The surface this binder covers, on a response regulator from Sphingobacterium, is formed by helices and the loops beside them. It mixes exposed leucines and phenylalanines with charged and polar side chains, and the binder, an antibody Fv, meets it with both chains.

Target sequence: MTENSIGIAVADDSPIHRKLISIILKRDSRFHLHGVFNNGRDLILATNRMDVKPSVYLLDILMPFKNGPQTTFLLKELNPQVLIFGYSSLFSSPMVDQMYCNGAKKIYQKGEESLQLIFDEIYKFSILELSE

Starting design: VH: EVQLVQSGAEVKKPGSSVKVSCKASGYSFTYSEYHWVRQAPGQGLEWIGEIDPQFGEINYNQKFKDRATLTVDKSTSTAYMELSSLRSEDTAVYYCARFEIILKKNGPLYIWGQGTLVTVSS VL: DIQMTQSPSSVSASVGDRVTITCKASQGIDKSLAWYQQKPGKSPKLLIYAAGNLQSGVPSRFSDSGSGTDFTLTISSLQPEDFATYFCQQQYSLPSTFGGGTKVEIK

Predicted complex (target, then binder):
């Protein structure tokens, strides 16, 4: 990983999306991928033990055990300074509203923008907000 | 420290319902979830479901979805599991467990109650 | 449902022995696996969570290895208090499921 890369962790219950996200992020020197997890429970358990914790998170909304809103709430309780983004096929659901209320910065809709454009925007948010 | 104290053993007839309580003593609740697991005599463990009292989110094992009801009374720090339409194969020790995922110093904490024996017999 | 196959079903061992217990998932579960110890008449006790993470207060003679489908729990030097039944649990997909258990008995 590079010295100045943004630490990111990802949770999504789709094996295909996890693999695609992993490939894209491992090729992107702007990011250090801490891990890609099946659900928010595994993400929290793994990242909470890391010496250097992720500063950015990309979370699906529908996941087993801990969903996106629950994971967002817990991550913000652990560190209010982290940036949390959603990546979901839901966009007119009370769960979307709940995830924003819990502290998500932006929730991207699956199938609308390419993952590359999403990570370009996440990077822009990250360098602006985390450097402050 | 949190301890989980479950309601006492019950003897039930087939077709009836049972409601097991699980009270957290020694206040420390904020961001915990409750799991319910059963163990038939001499058998392994079977997950029934979980409830997140912060959001009211419930995940059931589909095997139990039509018969099990998980609730929490936050004012008394008590979780409940109700199982209806009891059969003899529901005879088991029923455990509640409380999981605190965000403990910073010691990692996650998974506390189990003492168990509640439910015997279903005619 | 993800099936968790645990072997052996029982082990006869002496104090000081190295004991290894295996757990196999019917599909990949990454590291979403926990290990529990249960003594007769008692509730289970968490030993290891999210594969590889020793719970606070658990002796260092307990360790695990594995990822994906094949996992092991190792007790490096068995102590008198370690005679118990051990279970694995996956928390990768709903419903969470447990292995059938391994009873560790005095030889």
């Amino acid at each position: 990983m590079t010295e100045n890369s943004i630490g990111i962790a990802v949770a999504d219950d789709s094996p295909i999306h996890r693999k695609l996200i992993s490939i894209i992020l491992k090729r992107d020197s702007r990011f250090h991928l801490h891990g890609v997890f099946n659900n928010g429970r595994d993400l929290i358990l793994a990242t909470n033990r890391m010496d250097v914790k992720p500063s950015v998170y990309l979370l699906d909304i529908l996941m087993p055990f801990k969903n996106g809103p629950q994971t967002t709430f817990l991550l913000k309780e652990l560190n209010p300074q982290v940036l949390i983004f959603g990546y979901s096929s839901l966009f007119s659901s009370p769960m979307v509203d709940q995830m924003y209320c819990n502290g998500a910065k932006k929730i991207y809709q699956k199938g609308e923008e390419s993952l590359q454009l999403i990570f370009d925007e996440i990077y822009k948010f990250s360098i602006l907000e985390l450097s402050e | 420290e949190v301890q989980l104290v479950q309601s006492g053993a019950e003897v039930k007839k087939p077709g009836s319902s049972v409601k097991v309580s699980c009270k957290a003593s020694g206040y420390s609740f904020t961001y915990s979830e409750y799991h319910w697991v059963r163990q038939a005599p001499g058998q392994g463990l079977e997950w029934i479901g979980e409830i997140d009292p912060q959001f009211g989110e419930i995940n059931y094992n589909q095997k139990f979805k039509d018969r099990a009801t998980l609730t929490v009374d936050k004012s008394t720090s008590t979780a409940y599991m109700e199982l209806s339409s009891l059969r003899s194969e529901d005879t088991a020790v029923y455990y509640c467990a409380r999981f605190e995922i965000i403990l910073k110093k010691n990692g996650p904490l998974y506390i189990w109650g003492q168990g509640t024996l439910v015997t279903v017999s005619s | 449902d993800i099936q968790m196959t645990q072997s052996p079903s029982s082990v006869s061992a002496s104090v000081g022995d190295r004991v290894t217990i295996t757990c196999k998932a019917s599909q990949g579960i990454d590291k979403s696996l926990a290990w529990y110890q249960q003594k007769p008449g008692k509730s289970p006790k968490l030993l290891i969570y999210a594969a590889g993470n020793l719970q606070s207060g658990v002796p260092s003679r307990f360790s695990d290895s594995g990822s994906g489908t094949d996992f092991t729990l190792t007790i490096s030097s068995l102590q008198p208090e370690d005679f118990a039944t051990y279970f694995c649990q996956q928390q990768y997909s709903l419903p969470s499921t447990f292995g059938g258990g391994t009873k560790v008995e005095i030889k």

Every structure and every effect on binding described here is computed, not measured. Numbering runs sequentially along each chain, without an antibody scheme, and residues with no chain label are the target's.

At the start, the heavy chain covers the helix bearing Q70, F73 and L74 and forms salt bridges with R41 and K66. The light chain gathers around F65 and hydrogen-bonds to R18, R41, D42 and R49. Each variant is made from the best design so far and compared with it.

We begin with heavy-chain F55H + light-chain Q91Y. The phenylalanine rests on Q70 and F73, while the glutamine hydrogen-bonds to R41 and lies against F65. By prediction, this is probably a far worse binder. The variant cannot be placed reliably on the target, so its contacts are unknown. A polar histidine may be a poor partner for F73, but the substitutions are not tested separately. The starting design stays.

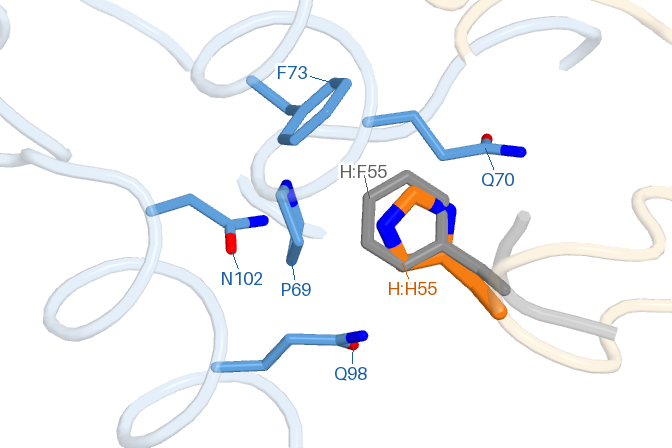
Heavy-chain F55H, laid onto the earlier design's pose near target Q70, F73 and N102, with the old side chain gray, the new one orange and target residues blue. The close-ups each come from a single predicted structure, whose polar contacts are dashed; the discussion ignores those that don't recur across predictions.

In heavy-chain D52S + light-chain N53Q, the aspartate being replaced forms a salt bridge with K66 and a hydrogen bond to Q70, and the asparagine hydrogen-bonds to R49. The pair makes the Fv bind no differently in the prediction, and is not kept. The serine only grazes K66 and the glutamine finds no lasting partner. Those polar contacts seem dispensable, though new packing of heavy-chain F55 on K66 may compensate.

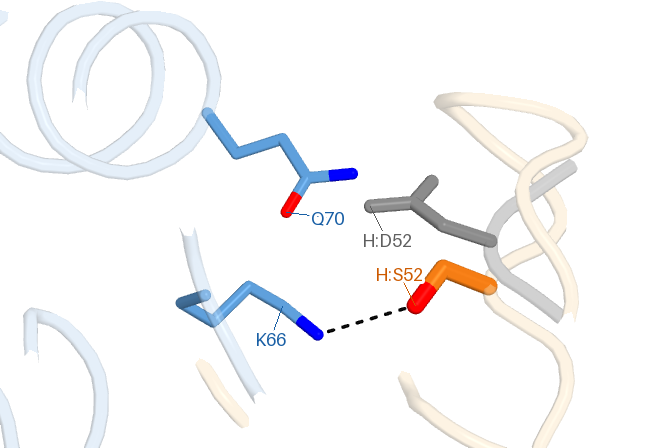
Heavy-chain D52S beside target K66 and Q70.

Next is heavy-chain Q54T + I102F, where the glutamine touches F73 and the isoleucine L74 and L78. Introduce these and what you get is no real shift in predicted binding, so neither is carried forward. The threonine still meets F73, and the phenylalanine spans L74, E77 and L78. Heavy-chain Y31, however, loses its packing on F73 and E77, so gains and losses may cancel.

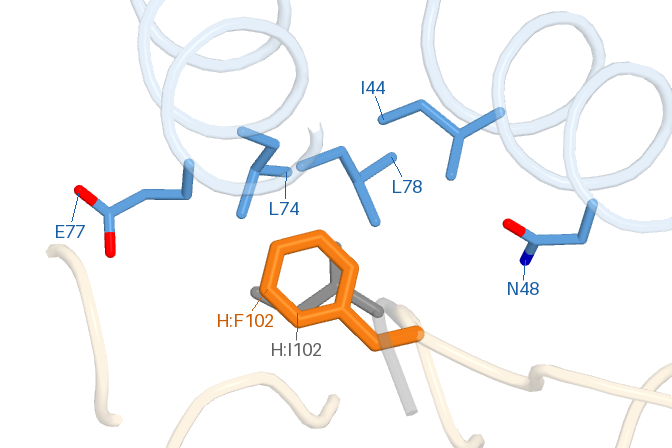
Heavy-chain I102F among target L74, E77 and L78.

Consider heavy-chain F55T + light-chain Y92N. The phenylalanine covers Q70 and F73; the tyrosine hydrogen-bonds to R18 and holds N38 through packing and a backbone hydrogen bond. The computed verdict is probably a much weaker binder, and it is dropped. No dependable binding arrangement emerges. Shrinking an aromatic side chain on each chain plausibly removes too much contact surface.

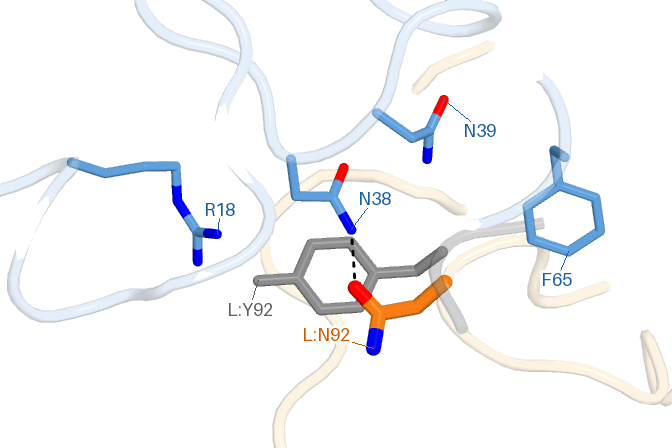
Light-chain Y92N with target R18, N38, N39 and F65.

Heavy-chain Y31V + I102L replaces a tyrosine that lies across F73, L74 and E77, hydrogen-bonding to the last, and the isoleucine on L74 and L78. These substitutions leave the Fv predicted to bind about as before, and are not adopted. The valine merely brushes L74, and the leucine L78. The contacts do not explain why so much lost packing costs so little.

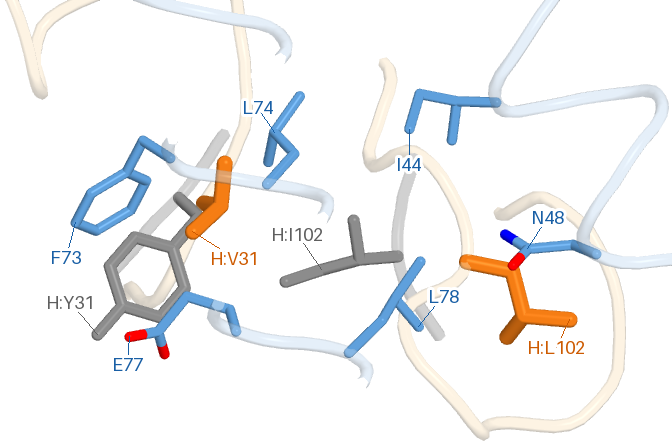
Heavy-chain Y31V + I102L near target F73, L74, E77 and L78.

Now take heavy-chain F55L + I101F. The original phenylalanine contacts Q70 and F73, and the isoleucine nestles against R41, I44 and L45. Make both substitutions and you get a large decline in predicted binding, so the start remains the best design so far. The leucine keeps Q70 and F73, but the new ring at heavy-chain 101 contacts K66 and L74 in place of the isoleucine's partners. It may be too bulky for that site, although losing the ring at heavy-chain 55 could also matter.

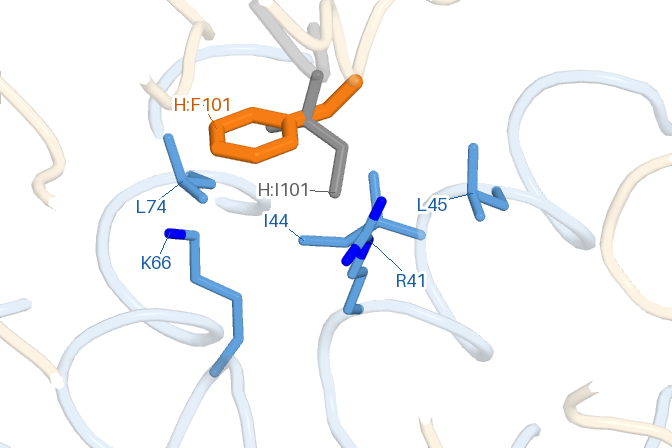
Heavy-chain I101F with target R41, I44, L45, K66 and L74.

Heavy-chain Y31K + F55T changes the tyrosine on F73, L74 and E77 together with the phenylalanine on Q70 and F73. As modelled, this is probably a worse binder, and it is set aside. The lysine forms a salt bridge with E77, while the threonine hardly reaches Q70, and light-chain Y49 loses its hydrogen bond to R49. A surface ion pair apparently cannot make up for taking both rings off F73.

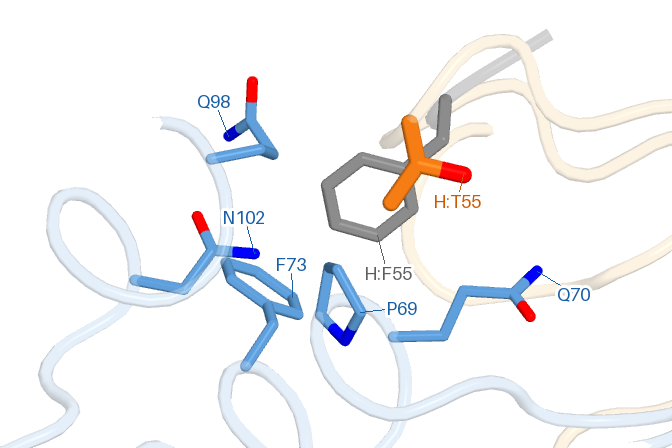
Heavy-chain F55T near target Q70, F73 and N102.

In light-chain S32R + Q91Y, the serine starts out hydrogen-bonded to D42, and the glutamine engages R41 and F65. The pair makes no appreciable difference to how well the Fv is expected to bind, and is not retained. The arginine forms a salt bridge with D42 but sits near the positive R41, so attraction and repulsion may offset each other. The tyrosine leans on R41 and makes a backbone hydrogen bond with it. Its tolerance here hints that heavy-chain F55H was the more harmful part of the first variant.

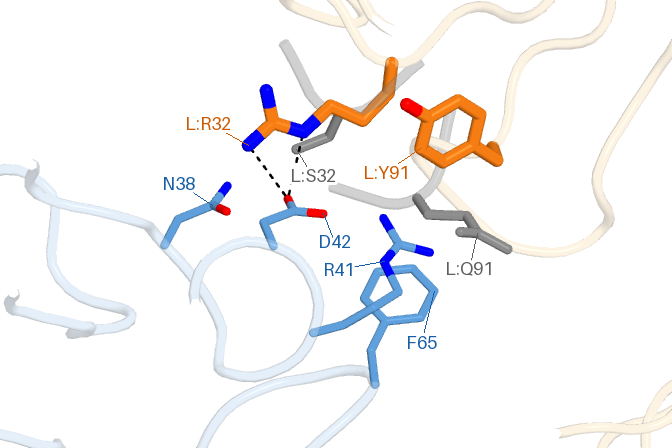
Light-chain S32R + Q91Y with target N38, R41, D42 and F65.

Light-chain Q91F + S96F alters that same glutamine, bonded to R41, and a serine that shares F65 with it. Put these in and predicted binding stays about level, leaving the starting design in place. Light-chain F96 lies against F65, whereas light-chain F91 only skims D42 and F65. The added aromatic bulk seems to find little new surface to cover.

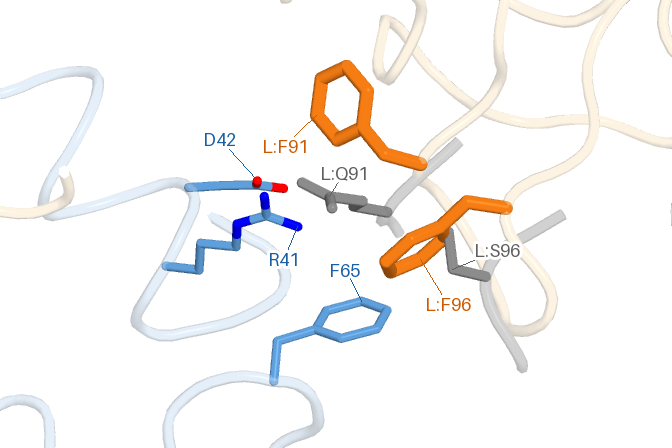
Light-chain Q91F + S96F with target R41, D42 and F65.

With heavy-chain N59V + F99Y, we change an asparagine at the fringe of F65 and a phenylalanine resting on R41. The prediction is probably a poorer binder, and we discard it. Neither new side chain holds a steady contact, and heavy-chain D52 loses its hydrogen bond to Q70. One possibility is that the added hydroxyl keeps the ring from settling against R41.

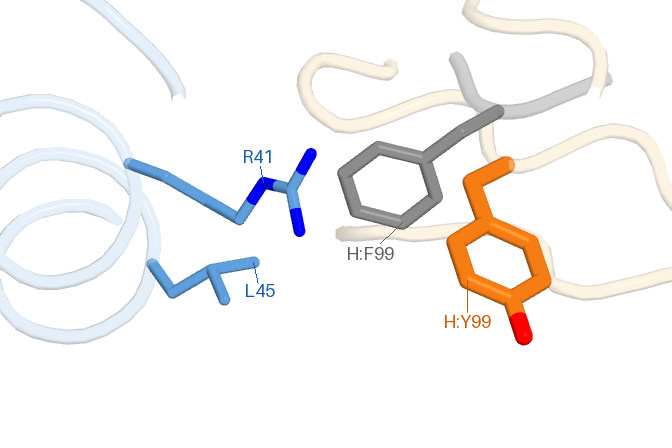
Heavy-chain F99Y beside target R41 and L45.

Heavy-chain P108V + light-chain Q91W exchanges a proline on L45 and the glutamine at R41 and F65. The resulting Fv is computed to bind much the same, so nothing is carried forward. The valine has only a glancing contact with L45; the tryptophan packs against R41 and F65 and makes a backbone hydrogen bond to N39. Light-chain 91 appears to have room for large rings without clearly profiting from them.

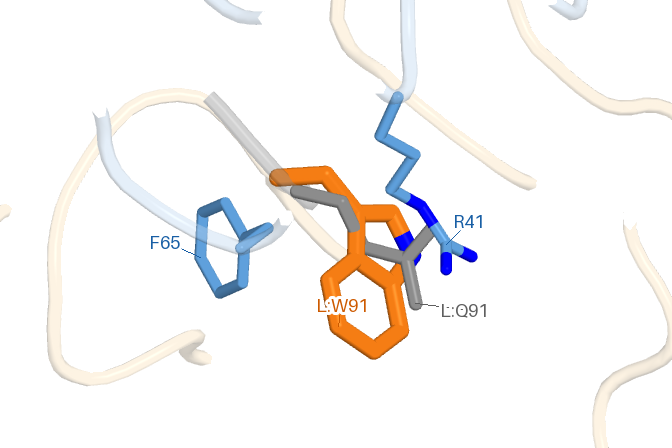
Light-chain Q91W beside target R41 and F65.

Heavy-chain F99D + Y110L replaces the phenylalanine on R41 and a tyrosine that just reaches the same arginine. Introduce the pair and what you get is an improvement in predicted binding. This becomes the best design so far. The aspartate forms a salt bridge with R41, the leucine has no stable target contact, and heavy-chain D52 gives up its salt bridge with K66. Answering the arginine's charge with a carboxylate is the likely benefit, though a contribution from the leucine cannot be excluded.

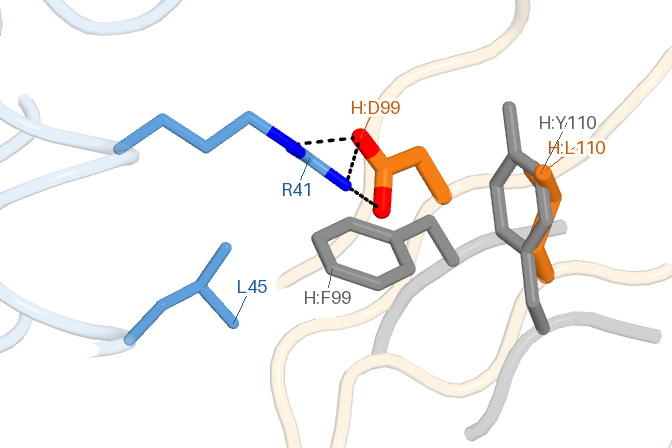
Heavy-chain F99D + Y110L near target R41 and L45.

On this background comes heavy-chain P108Y + light-chain S32D. The proline sits on L45 and the serine hydrogen-bonds to D42. By computation, this is probably a far weaker binder, and it is not kept. The complex is too uncertain to yield contacts. An aspartate could repel D42, and a tyrosine in place of proline could crowd L45 or reshape the binder's loop.

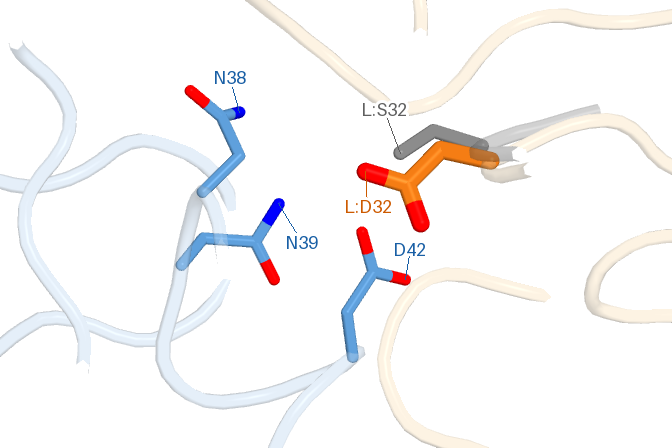
Light-chain S32D, laid onto the earlier design's pose near target N38, N39 and D42.

In heavy-chain K105N + light-chain Y92E, the lysine lightly touches N48 and R49, while the tyrosine engages R18 and N38. These substitutions make the Fv bind far worse in the prediction, and are rejected. Again there is no trustworthy placement. A glutamate might look suited to R18, but both variants lacking this tyrosine fare very badly, suggesting that its ring supplies something charge cannot.

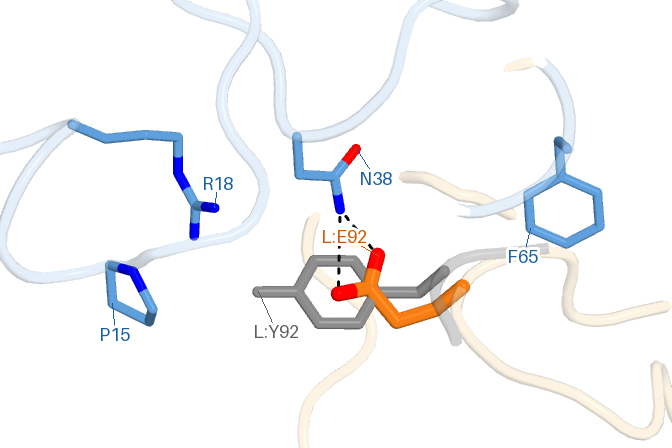
Light-chain Y92E with target P15, R18, N38 and F65.

Turn to heavy-chain I102F + light-chain L94Y. In the best design so far, the isoleucine only grazes N48, and the leucine lies on P64 and F65. Bring in both and you get a gain in predicted binding, so both are carried forward. The phenylalanine covers L74, E77 and L78. The tyrosine keeps the leucine's partners and adds a hydrogen bond to the backbone of F65. Heavy-chain I102F appeared earlier in a neutral variant, but with another partner and background, so either ring, or both, may be responsible.

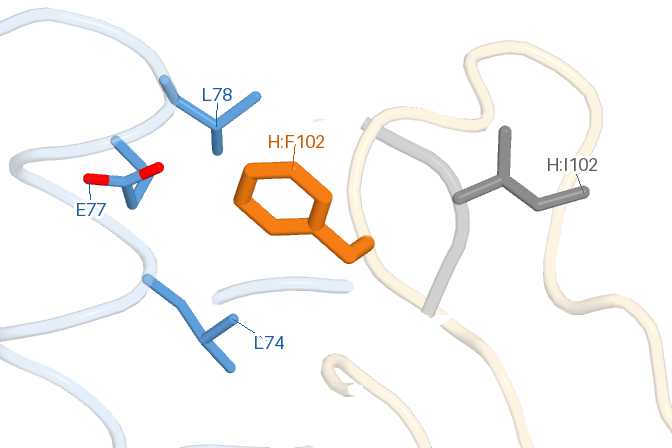
Heavy-chain I102F against target L74, E77 and L78.

Light-chain K31D + S93K involves a lysine with no settled target contact and a serine at the edge of P64 and F65. The modelled result is probably a worse binder, and neither substitution stays. The aspartate finds no steady partner and the new lysine scarcely meets F65, so direct contacts do not account for the decline.

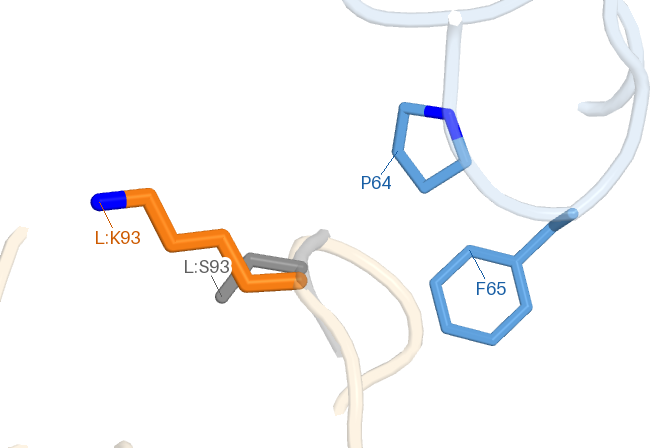
Light-chain S93K beside target P64 and F65.

Heavy-chain E57D + K105P changes a glutamate loosely touching N67 and Q70 and the lysine that brushes N48 and R49. The pair leaves the Fv expected to bind about the same, and is not adopted. The aspartate hydrogen-bonds to Q70, the proline remains marginal, and heavy-chain Y31 gains packing on E77. A hydrogen bond at the rim may be worth little because water competes for it.

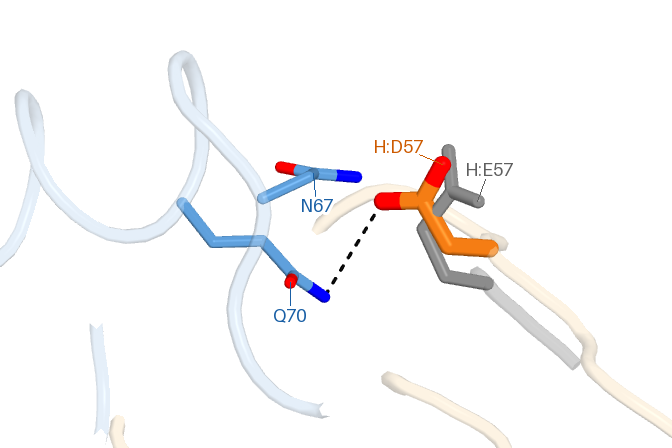
Heavy-chain E57D beside target N67 and Q70.

The best design overall carries heavy-chain F99D + I102F + Y110L and light-chain L94Y. It is predicted to bind far better than the start, with a confidently modelled interface.

Final design: VH: EVQLVQSGAEVKKPGSSVKVSCKASGYSFTYSEYHWVRQAPGQGLEWIGEIDPQFGEINYNQKFKDRATLTVDKSTSTAYMELSSLRSEDTAVYYCARDEIFLKKNGPLLIWGQGTLVTVSS VL: DIQMTQSPSSVSASVGDRVTITCKASQGIDKSLAWYQQKPGKSPKLLIYAAGNLQSGVPSRFSDSGSGTDFTLTISSLQPEDFATYFCQQQYSYPSTFGGGTKVEIK

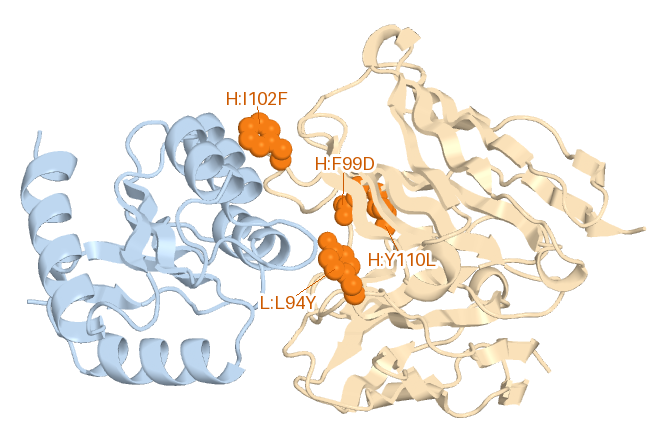
The whole final complex, with the target pale blue, the binder pale orange and side chains that differ from the start as orange spheres.

What does this target want from a binder? The predictions favor an acid at heavy-chain 99 facing R41, a phenylalanine at heavy-chain 102 over L74 and L78, and a tyrosine at light-chain 94 that both covers the P64–F65 loop and bonds to its backbone. Each arrived as part of a pair, the acid with heavy-chain L110, so their individual shares are inferred.

With the same caution, the predictions favor keeping a nonpolar aromatic ring at heavy-chain 55 against Q70 and F73, a branched aliphatic side chain at heavy-chain 101 against I44 and L45, and a tyrosine at light-chain 92 for R18 and N38. Around these, heavy-chain E33 pairs with K66, light-chain D30 pairs with R18, and light-chain S32 offers D42 a small neutral partner.

They disfavor stripping the rings from heavy-chain 55 or light-chain 92, enlarging heavy-chain 101, and combining an acid near D42 with a bulky residue at heavy-chain 108. Larger rings at light-chain 91 and reshuffled polar contacts at the rim bring no predicted gain.